A nanobody interface with a bacterial BolA protein

The target was a bacterial transcriptional regulator of the BolA family, possibly a single domain of the full protein. Its binding site combined a helical face with the edge of a neighbouring β-sheet.

Target sequence: MNAIVDQVKETIENALPGATVHVLDPMNDGQHLQAFVISPVFEGVMLIKQHQMVMKPLKEAMAQAVHALGLKTFTPQKWNEEKSKYGF

Starting nanobody (VHH) sequence: QWQLVESGGGLVQAGGSLRLSCTASGFTFSTAEMGWYRQTAGNEREWVALIDSGGTTYYADSVKGRFTISRDNAKNTVYLQMNSLKPEDTAVYYCTASFLTPDGWKRIYWGQGTPVTVSS

In silico complex, binder last:
Amino acid sequence: MNAIVDQVKETIENALPGATVHVLDPMNDGQHLQAFVISPVFEGVMLIKQHQMVMKPLKEAMAQAVHALGLKTFTPQKWNEEKSKYGF
Amino acid sequence: QWQLVESGGGLVQAGGSLRLSCTASGFTFSTAEMGWYRQTAGNEREWVALIDSGGTTYYADSVKGRFTISRDNAKNTVYLQMNSLKPEDTAVYYCTASFLTPDGWKRIYWGQGTPVTVSS
Repeated sequence: MNAIVDQVKETIENALPGATVHVLDPMNDGQHLQAFVISPVFEGVMLIKQHQMVMKPLKEAMAQAVHALGLKTFTPQKWNEEKSKYGF
Repeated sequence: QWQLVESGGGLVQAGGSLRLSCTASGFTFSTAEMGWYRQTAGNEREWVALIDSGGTTYYADSVKGRFTISRDNAKNTVYLQMNSLKPEDTAVYYCTASFLTPDGWKRIYWGQGTPVTVSS
């Protein structure tokens, strides 16, 4: 179970060096994950493009054991403004 | 709750054809990017085909000219027409959907898969 959460986190970190990555499994089932990805590389980047930067590596890593993923991306400034909404 | 239900898989001889369907519910289908990927017995997953909300299609090189992805937004259904099938096309085929929800989440969903066996 922890393996898929760690795998998702590591996949994103490898693809986006320097990103802060939080991966949650709120159902504790390894099947319904949430990911928050924070990086300065998203500054000035359209949201759809930010999501694509994370989604491409994830599609390969997640194909086996995950039924659903939610993803949010943030600049560090936006994260500092909004993280309390998600319990951070 | 969202659902993706694949159908149309089965056993077919090499050179034959199959049409896979995937019916979706629980999200706004017309705004979703829909796709197919497959997993072989060796647990390799590979992307097969993608169709965006505007109807633009993309294919993996291994299936170009043989497979056609299409969508019917009125039926919340994506299709994969597979022609000129080869034994190496044997796999479990998974429907996928991705879309942005109003709360700012990018959502990706995977179906349970439909098995396809191509005999030589």

All structures and effects on binding described here came from computational prediction, not from experiment. Residues are numbered sequentially along each chain, without an antibody numbering scheme.

In the starting design, the CDR3 backbone at K106 and I108 paired with target L71 and L69, while binder W105 lay against the sheet. E33 in CDR1 formed a salt bridge with target K59, and framework residues met target A63, Q64 and H67. Each round made one or two replacements in the template, meaning the best design up to that point, and was judged against it.

The first round placed G54D in CDR2. With this replacement, predicted binding came out stronger than for the template. The glycine had no steady partner, whereas the aspartate formed a salt bridge with target K56, a plausible source of the gain. The pose also shifted, bringing binder E33 and L50 against target K59 and drawing binder W105 away from target Q34. G54D was carried forward.

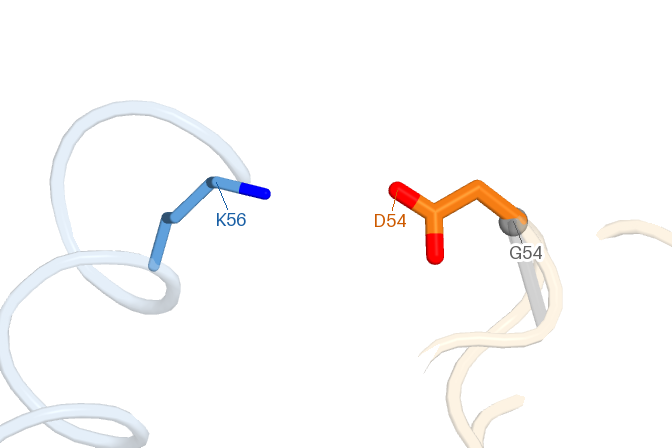
G54D beside target K56, with the old binder laid onto the new pose; in close-ups the old side chain is gray, the new one orange and target residues blue. Only one of the repeated predictions is pictured each time, with dashes for its possible hydrogen bonds; only those that persist from model to model count as bonds in the text.

Next came G35R in CDR1 and G104A in CDR3. Modelled engagement of the target by this variant waned sharply. Binder G35 had only grazed target H67, and G104 had lightly touched target L47, H51, L71 and K72. No reliable pose emerged, so contacts could not show which replacement was responsible.

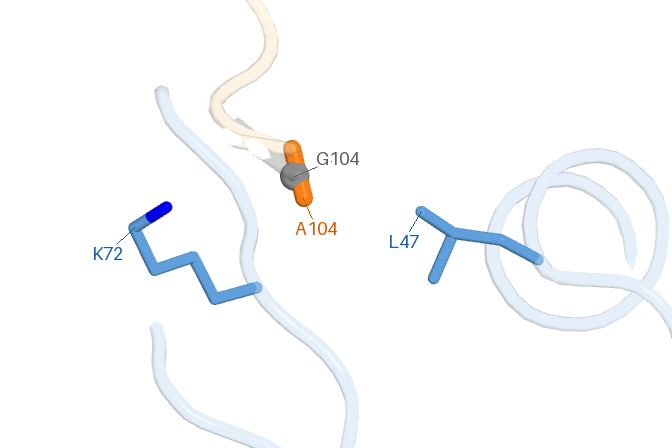
G104A with target L47 and K72.

According to the structural model, the CDR3 replacement K106W decreased binding to the target. The tryptophan kept the lysine's packing on target M55 and its backbone hydrogen bond with L71, and added packing on I48, H51 and L71. Binder I108 lost touch with target A68, but the contacts offered no clear explanation for the decline. The template kept its lysine.

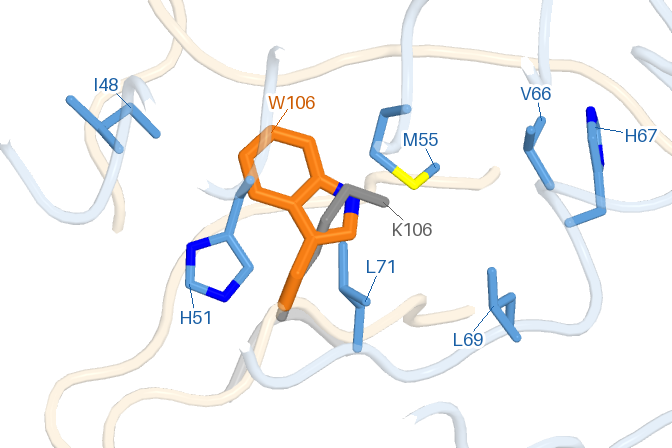
K106W among target I48, H51, M55 and L71.

When E33D and I108T were introduced together, the predicted complex was tighter. The shorter aspartate preserved the salt bridge with target K59. In CDR3, isoleucine had rested on target H67 and A68, while threonine stayed against H67 and hydrogen-bonded to its backbone. Binder Y58 also reached target E60, and the backbone of binder G104 bonded to target H51. Neither replacement could be credited alone, and both entered the template.

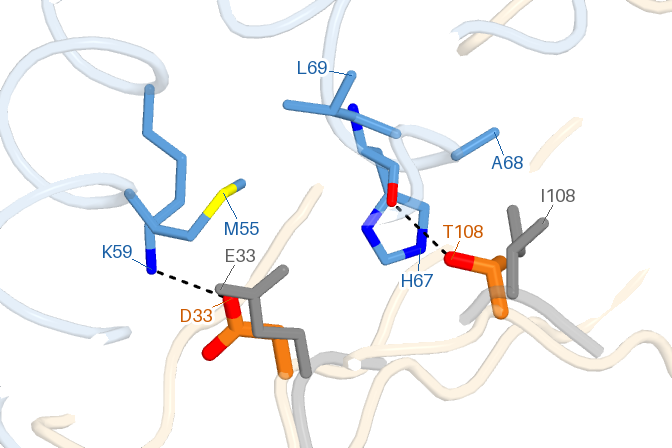
E33D and I108T with target K59, H67 and A68.

Per the model, the CDR3 pair S98R and G104D probably impaired recognition of the target, and by a wide margin. Serine had barely reached target H67, whereas arginine bonded to the backbone of V66 and L69. Aspartate at 104 leaned on target L47 but gave up the glycine's hydrogen bond to H51, and binder K106 left target M55. The new bonds apparently did not offset the disturbance, and the pair was dropped.

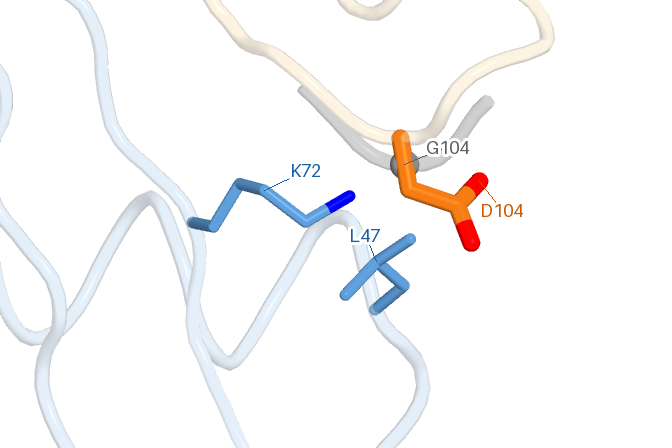
G104D with target L47 and K72.

With D54G and K106R, computed binding came out about equal to that of the template, which was retained. Restoring glycine removed the salt bridge to target K56. Arginine, like lysine, lay on target M55 and kept the backbone bond with L71, and it also packed against L71. A loss at one position may have been balanced at the other, although this round could not separate them.

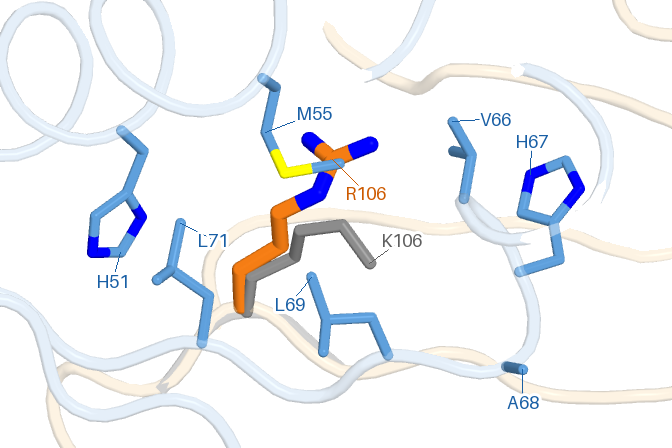
K106R near target H51, M55 and L71.

The following round tested G104Y alone. Predicted engagement of the target by this variant waned. The tyrosine settled against target L47, but the backbone hydrogen bond to H51 disappeared, and binder L100 lost its hold on target I48 and H51. A bulky ring here seemed to push the loop off the helix, and the glycine stayed.

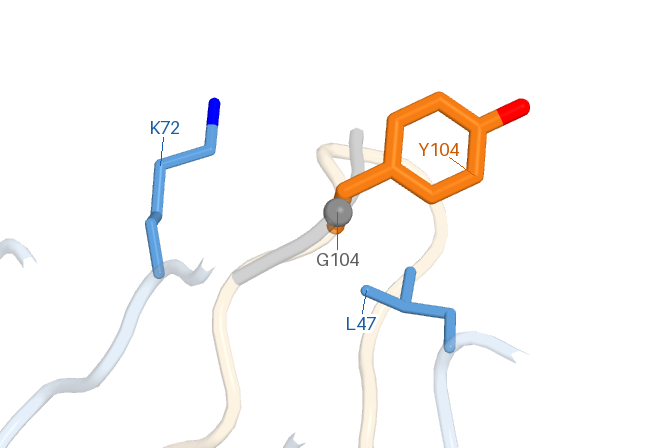
G104Y with target L47 and K72.

According to the model, G35S combined with W105D greatly decreased binding. Serine gained a hydrogen bond to target H67. The tryptophan had covered target Q34, F36, G70, L71 and K72, and aspartate offered only a salt bridge with K72 in exchange. Backbone bonds from binder D103 and G104 were lost too. Uncovering the sheet was the likelier cause, though it was not isolated, and neither replacement was kept.

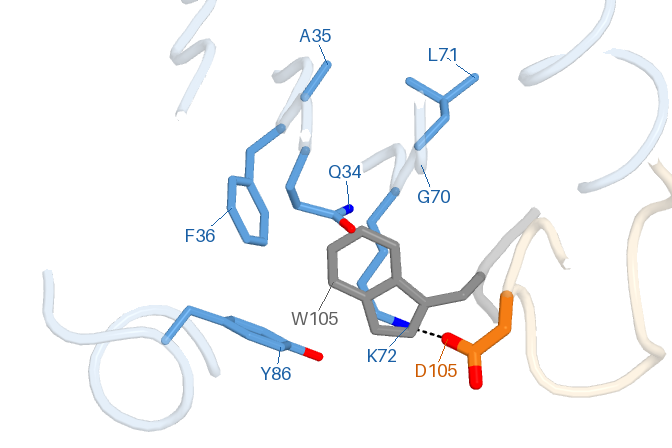
W105D facing target Q34, F36, G70, L71 and K72.

When G35Y and T108Y were introduced, the modelled complex was far weaker, and the binder could not be placed with confidence. In the template, both positions held small residues next to target H67, with the threonine bonded to its backbone. Two aromatic rings may have overcrowded that region. The template was unchanged.

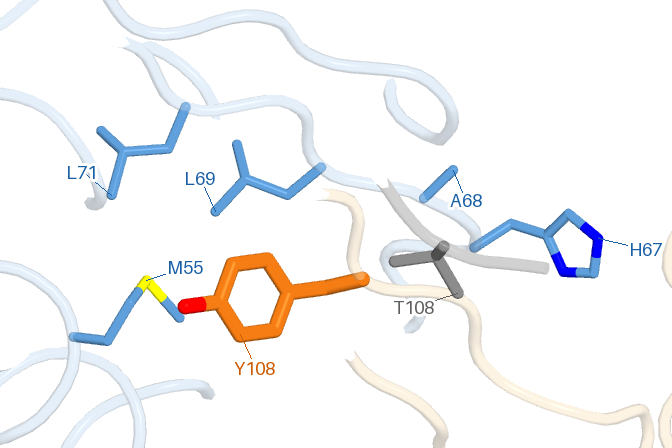
T108Y with target M55, H67, A68 and L69.

Per the model, D52E in CDR2 together with T108F probably impaired recognition severely. Binder D52 had formed a salt bridge with target K59, and T108 a hydrogen bond with target H67. Glutamate keeps the charge but lengthens its reach, while phenylalanine trades a hydroxyl for a large ring. Without a dependable pose, the damage could not be assigned to either, and both were set aside.

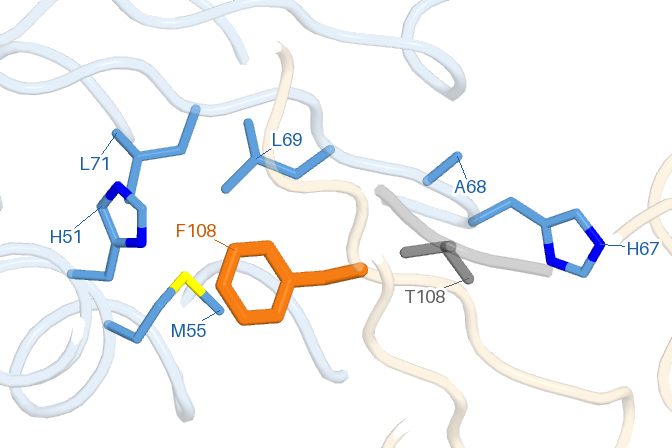
T108F with target H51, M55, H67 and A68.

With T96Q and K106Y in CDR3, predicted binding came out roughly level with the template. Glutamine gave up the threonine's hydrogen bond to target H67 and only brushed V66 and H67. Tyrosine spread beyond the lysine's contact with target M55 onto H51, V66 and L71. Binder Y37 and T56 gained hydrogen bonds as G104 and T108 lost theirs, so gains and losses may have cancelled. The template stood.

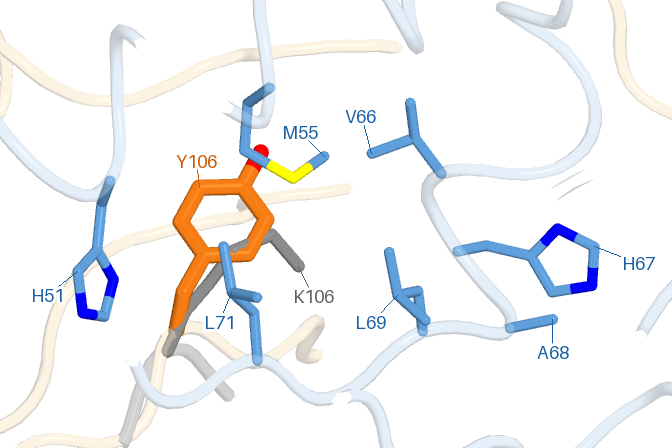
K106Y among target H51, M55, V66 and L71.

The next variant carried K106D and T108V. Its computed engagement of the target waned. Aspartate kept the backbone pairing with target L71 and touched H51, but lost the lysine's contact with M55 and its hydrogen bond to L69. Valine still lay on target H67, without a hydroxyl to bond to its backbone. Either loss could have mattered, and the variant was not adopted.

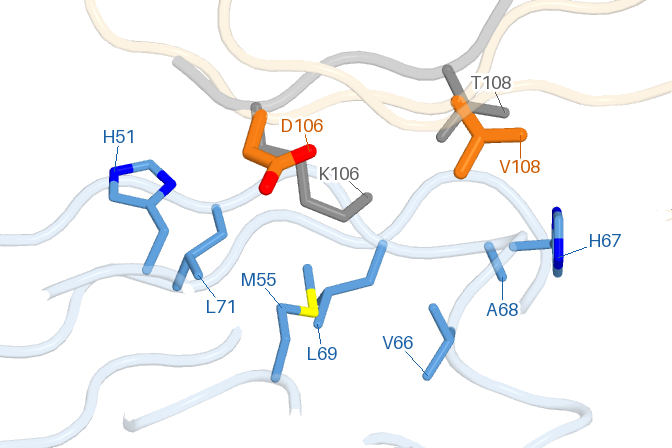
K106D and T108V with target H51, M55, H67 and L71.

According to the structural model, L50Q and Y58L in CDR2 decreased binding steeply. Glutamine bonded to target H67 in place of the leucine's packing on K59. The tyrosine had spanned target K59, E60 and A63, whereas leucine at 58 scarcely reached K59. Both replacements thus stripped packing from around the same lysine, which suggested that it needed cover as well as countercharge. The template kept both original residues.

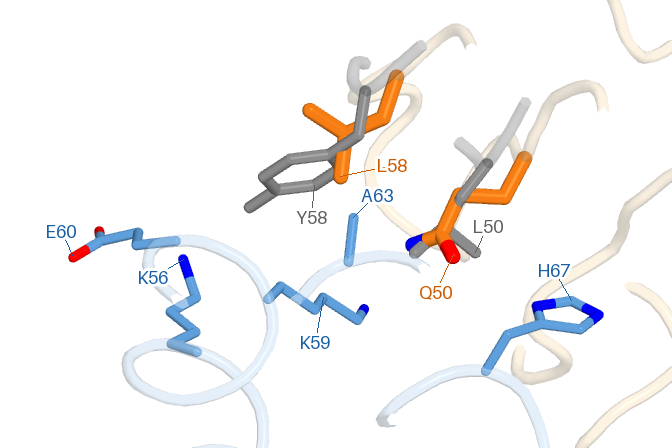
L50Q and Y58L with target K59, E60, A63 and H67.

When G35L and W105Q were introduced, the predicted complex was much weaker, with no trustworthy pose to inspect. Leucine added bulk where glycine had sat close to target H67, and glutamine removed the broad ring that had lain over target F36 and its neighbours. Crowding, lost packing or both could have been responsible, and the pair was discarded.

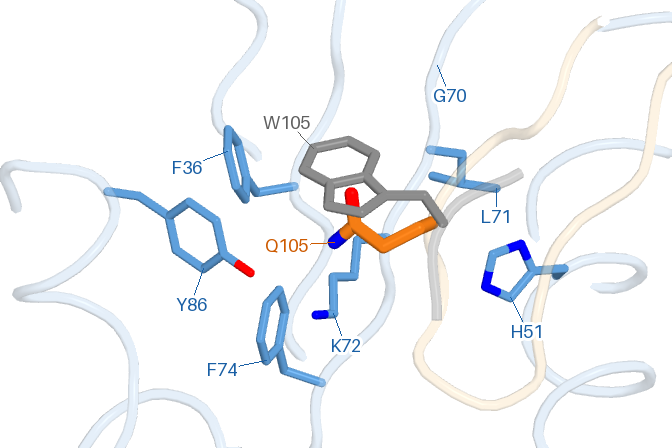
W105Q near target F36, G70, L71 and K72, with the variant laid onto the earlier design's pose.

Per the model, G104A on its own probably left recognition of the target intact. Alanine lacked the glycine's backbone bond to target H51 and only skimmed L47, H51, L71 and K72, but the surrounding contacts held. This tolerance pointed to G35R as the main liability in the second round, although the template had changed since then. With no clear gain, glycine was retained.

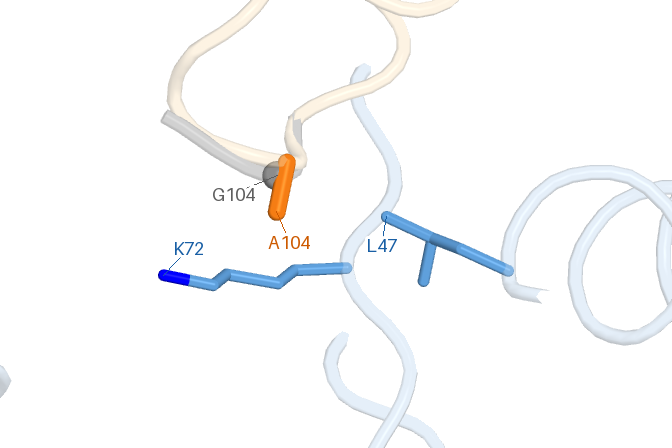
G104A beside target L47 and K72.

With T31D in CDR1 and K106W, predicted binding came out far stronger than for the template. Threonine had made no steady contact, whereas aspartate packed against target I48 and bonded through its backbone to Q52. Tryptophan covered target I48, H51 and M55 while keeping the backbone pairing with L71. Binder Y37 and W110 gained contacts with target H67, and binder T56 with target K56, although T108 lost its hydrogen bond. Since K106W alone had been unfavorable in an earlier template, the benefit may have come from T31D, from the two residues meeting at target I48, or from the changed background. Both were carried forward.

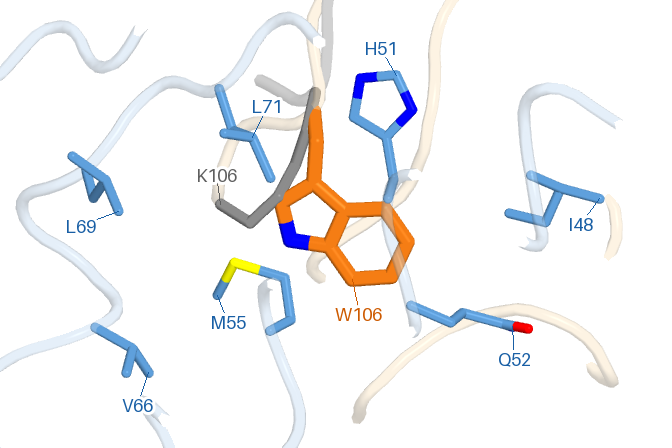
K106W among target I48, H51, Q52, M55 and L71.

T108L was then made in this template. Modelled engagement of the target by the variant fell steeply. Leucine kept the threonine's contact with target H67 and extended to A68, but binder W110 lost its packing on H67. The threonine's hydrogen bond was already absent, so greater bulk or lost polarity seemed a likelier cause than a broken bond. Threonine was kept.

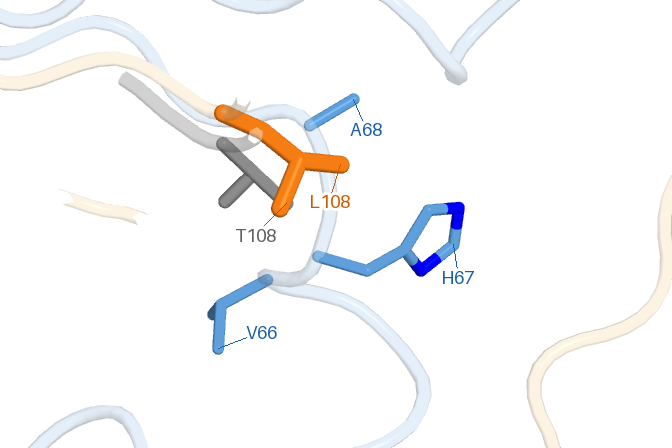
T108L with target V66, H67 and A68.

The best design overall combined T31D, E33D, G54D, K106W and I108T. It was predicted to bind far better than the starting design, with a confidently modelled interface.

Final sequence: QWQLVESGGGLVQAGGSLRLSCTASGFTFSDADMGWYRQTAGNEREWVALIDSDGTTYYADSVKGRFTISRDNAKNTVYLQMNSLKPEDTAVYYCTASFLTPDGWWRTYWGQGTPVTVSS

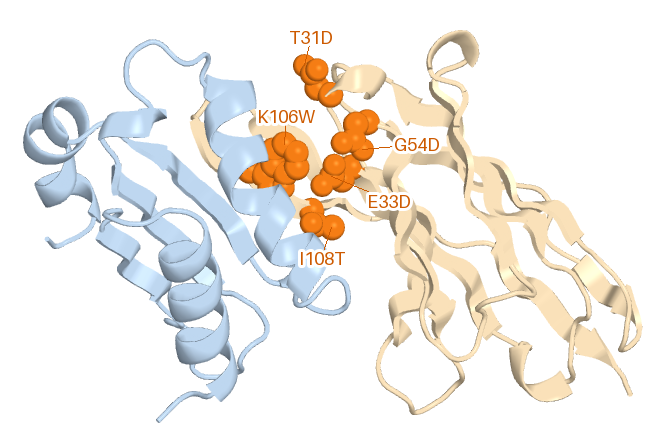
The whole final complex, with the target pale blue, the binder pale orange and the side chains that differ from the start as orange spheres.

Taken together, the predictions favored an acidic patch of binder D33, D52 and D54 facing target K56 and K59, with binder L50 and Y58 packed around K59. In CDR3 they favored a broad aromatic residue, W105, over the sheet at target F36, and backbone pairing between position 106 and target L71. The helical surface around target I48, H51 and M55 was best covered by binder D31, L100 and W106, although that tryptophan was part of a gain only alongside D31. Target H67 was held by the framework aromatics Y37 and W110 and the small, polar T108.

The predictions disfavored bulk at binder position 108 and, among the residues tried, anything larger than alanine at 104. Every variant that replaced G35 or W105 fared far worse, though always in company with a second replacement. The preferred binder thus kept small residues where it approached the target closely, put aromatic rings over the open surfaces, and set acids opposite the two helical lysines.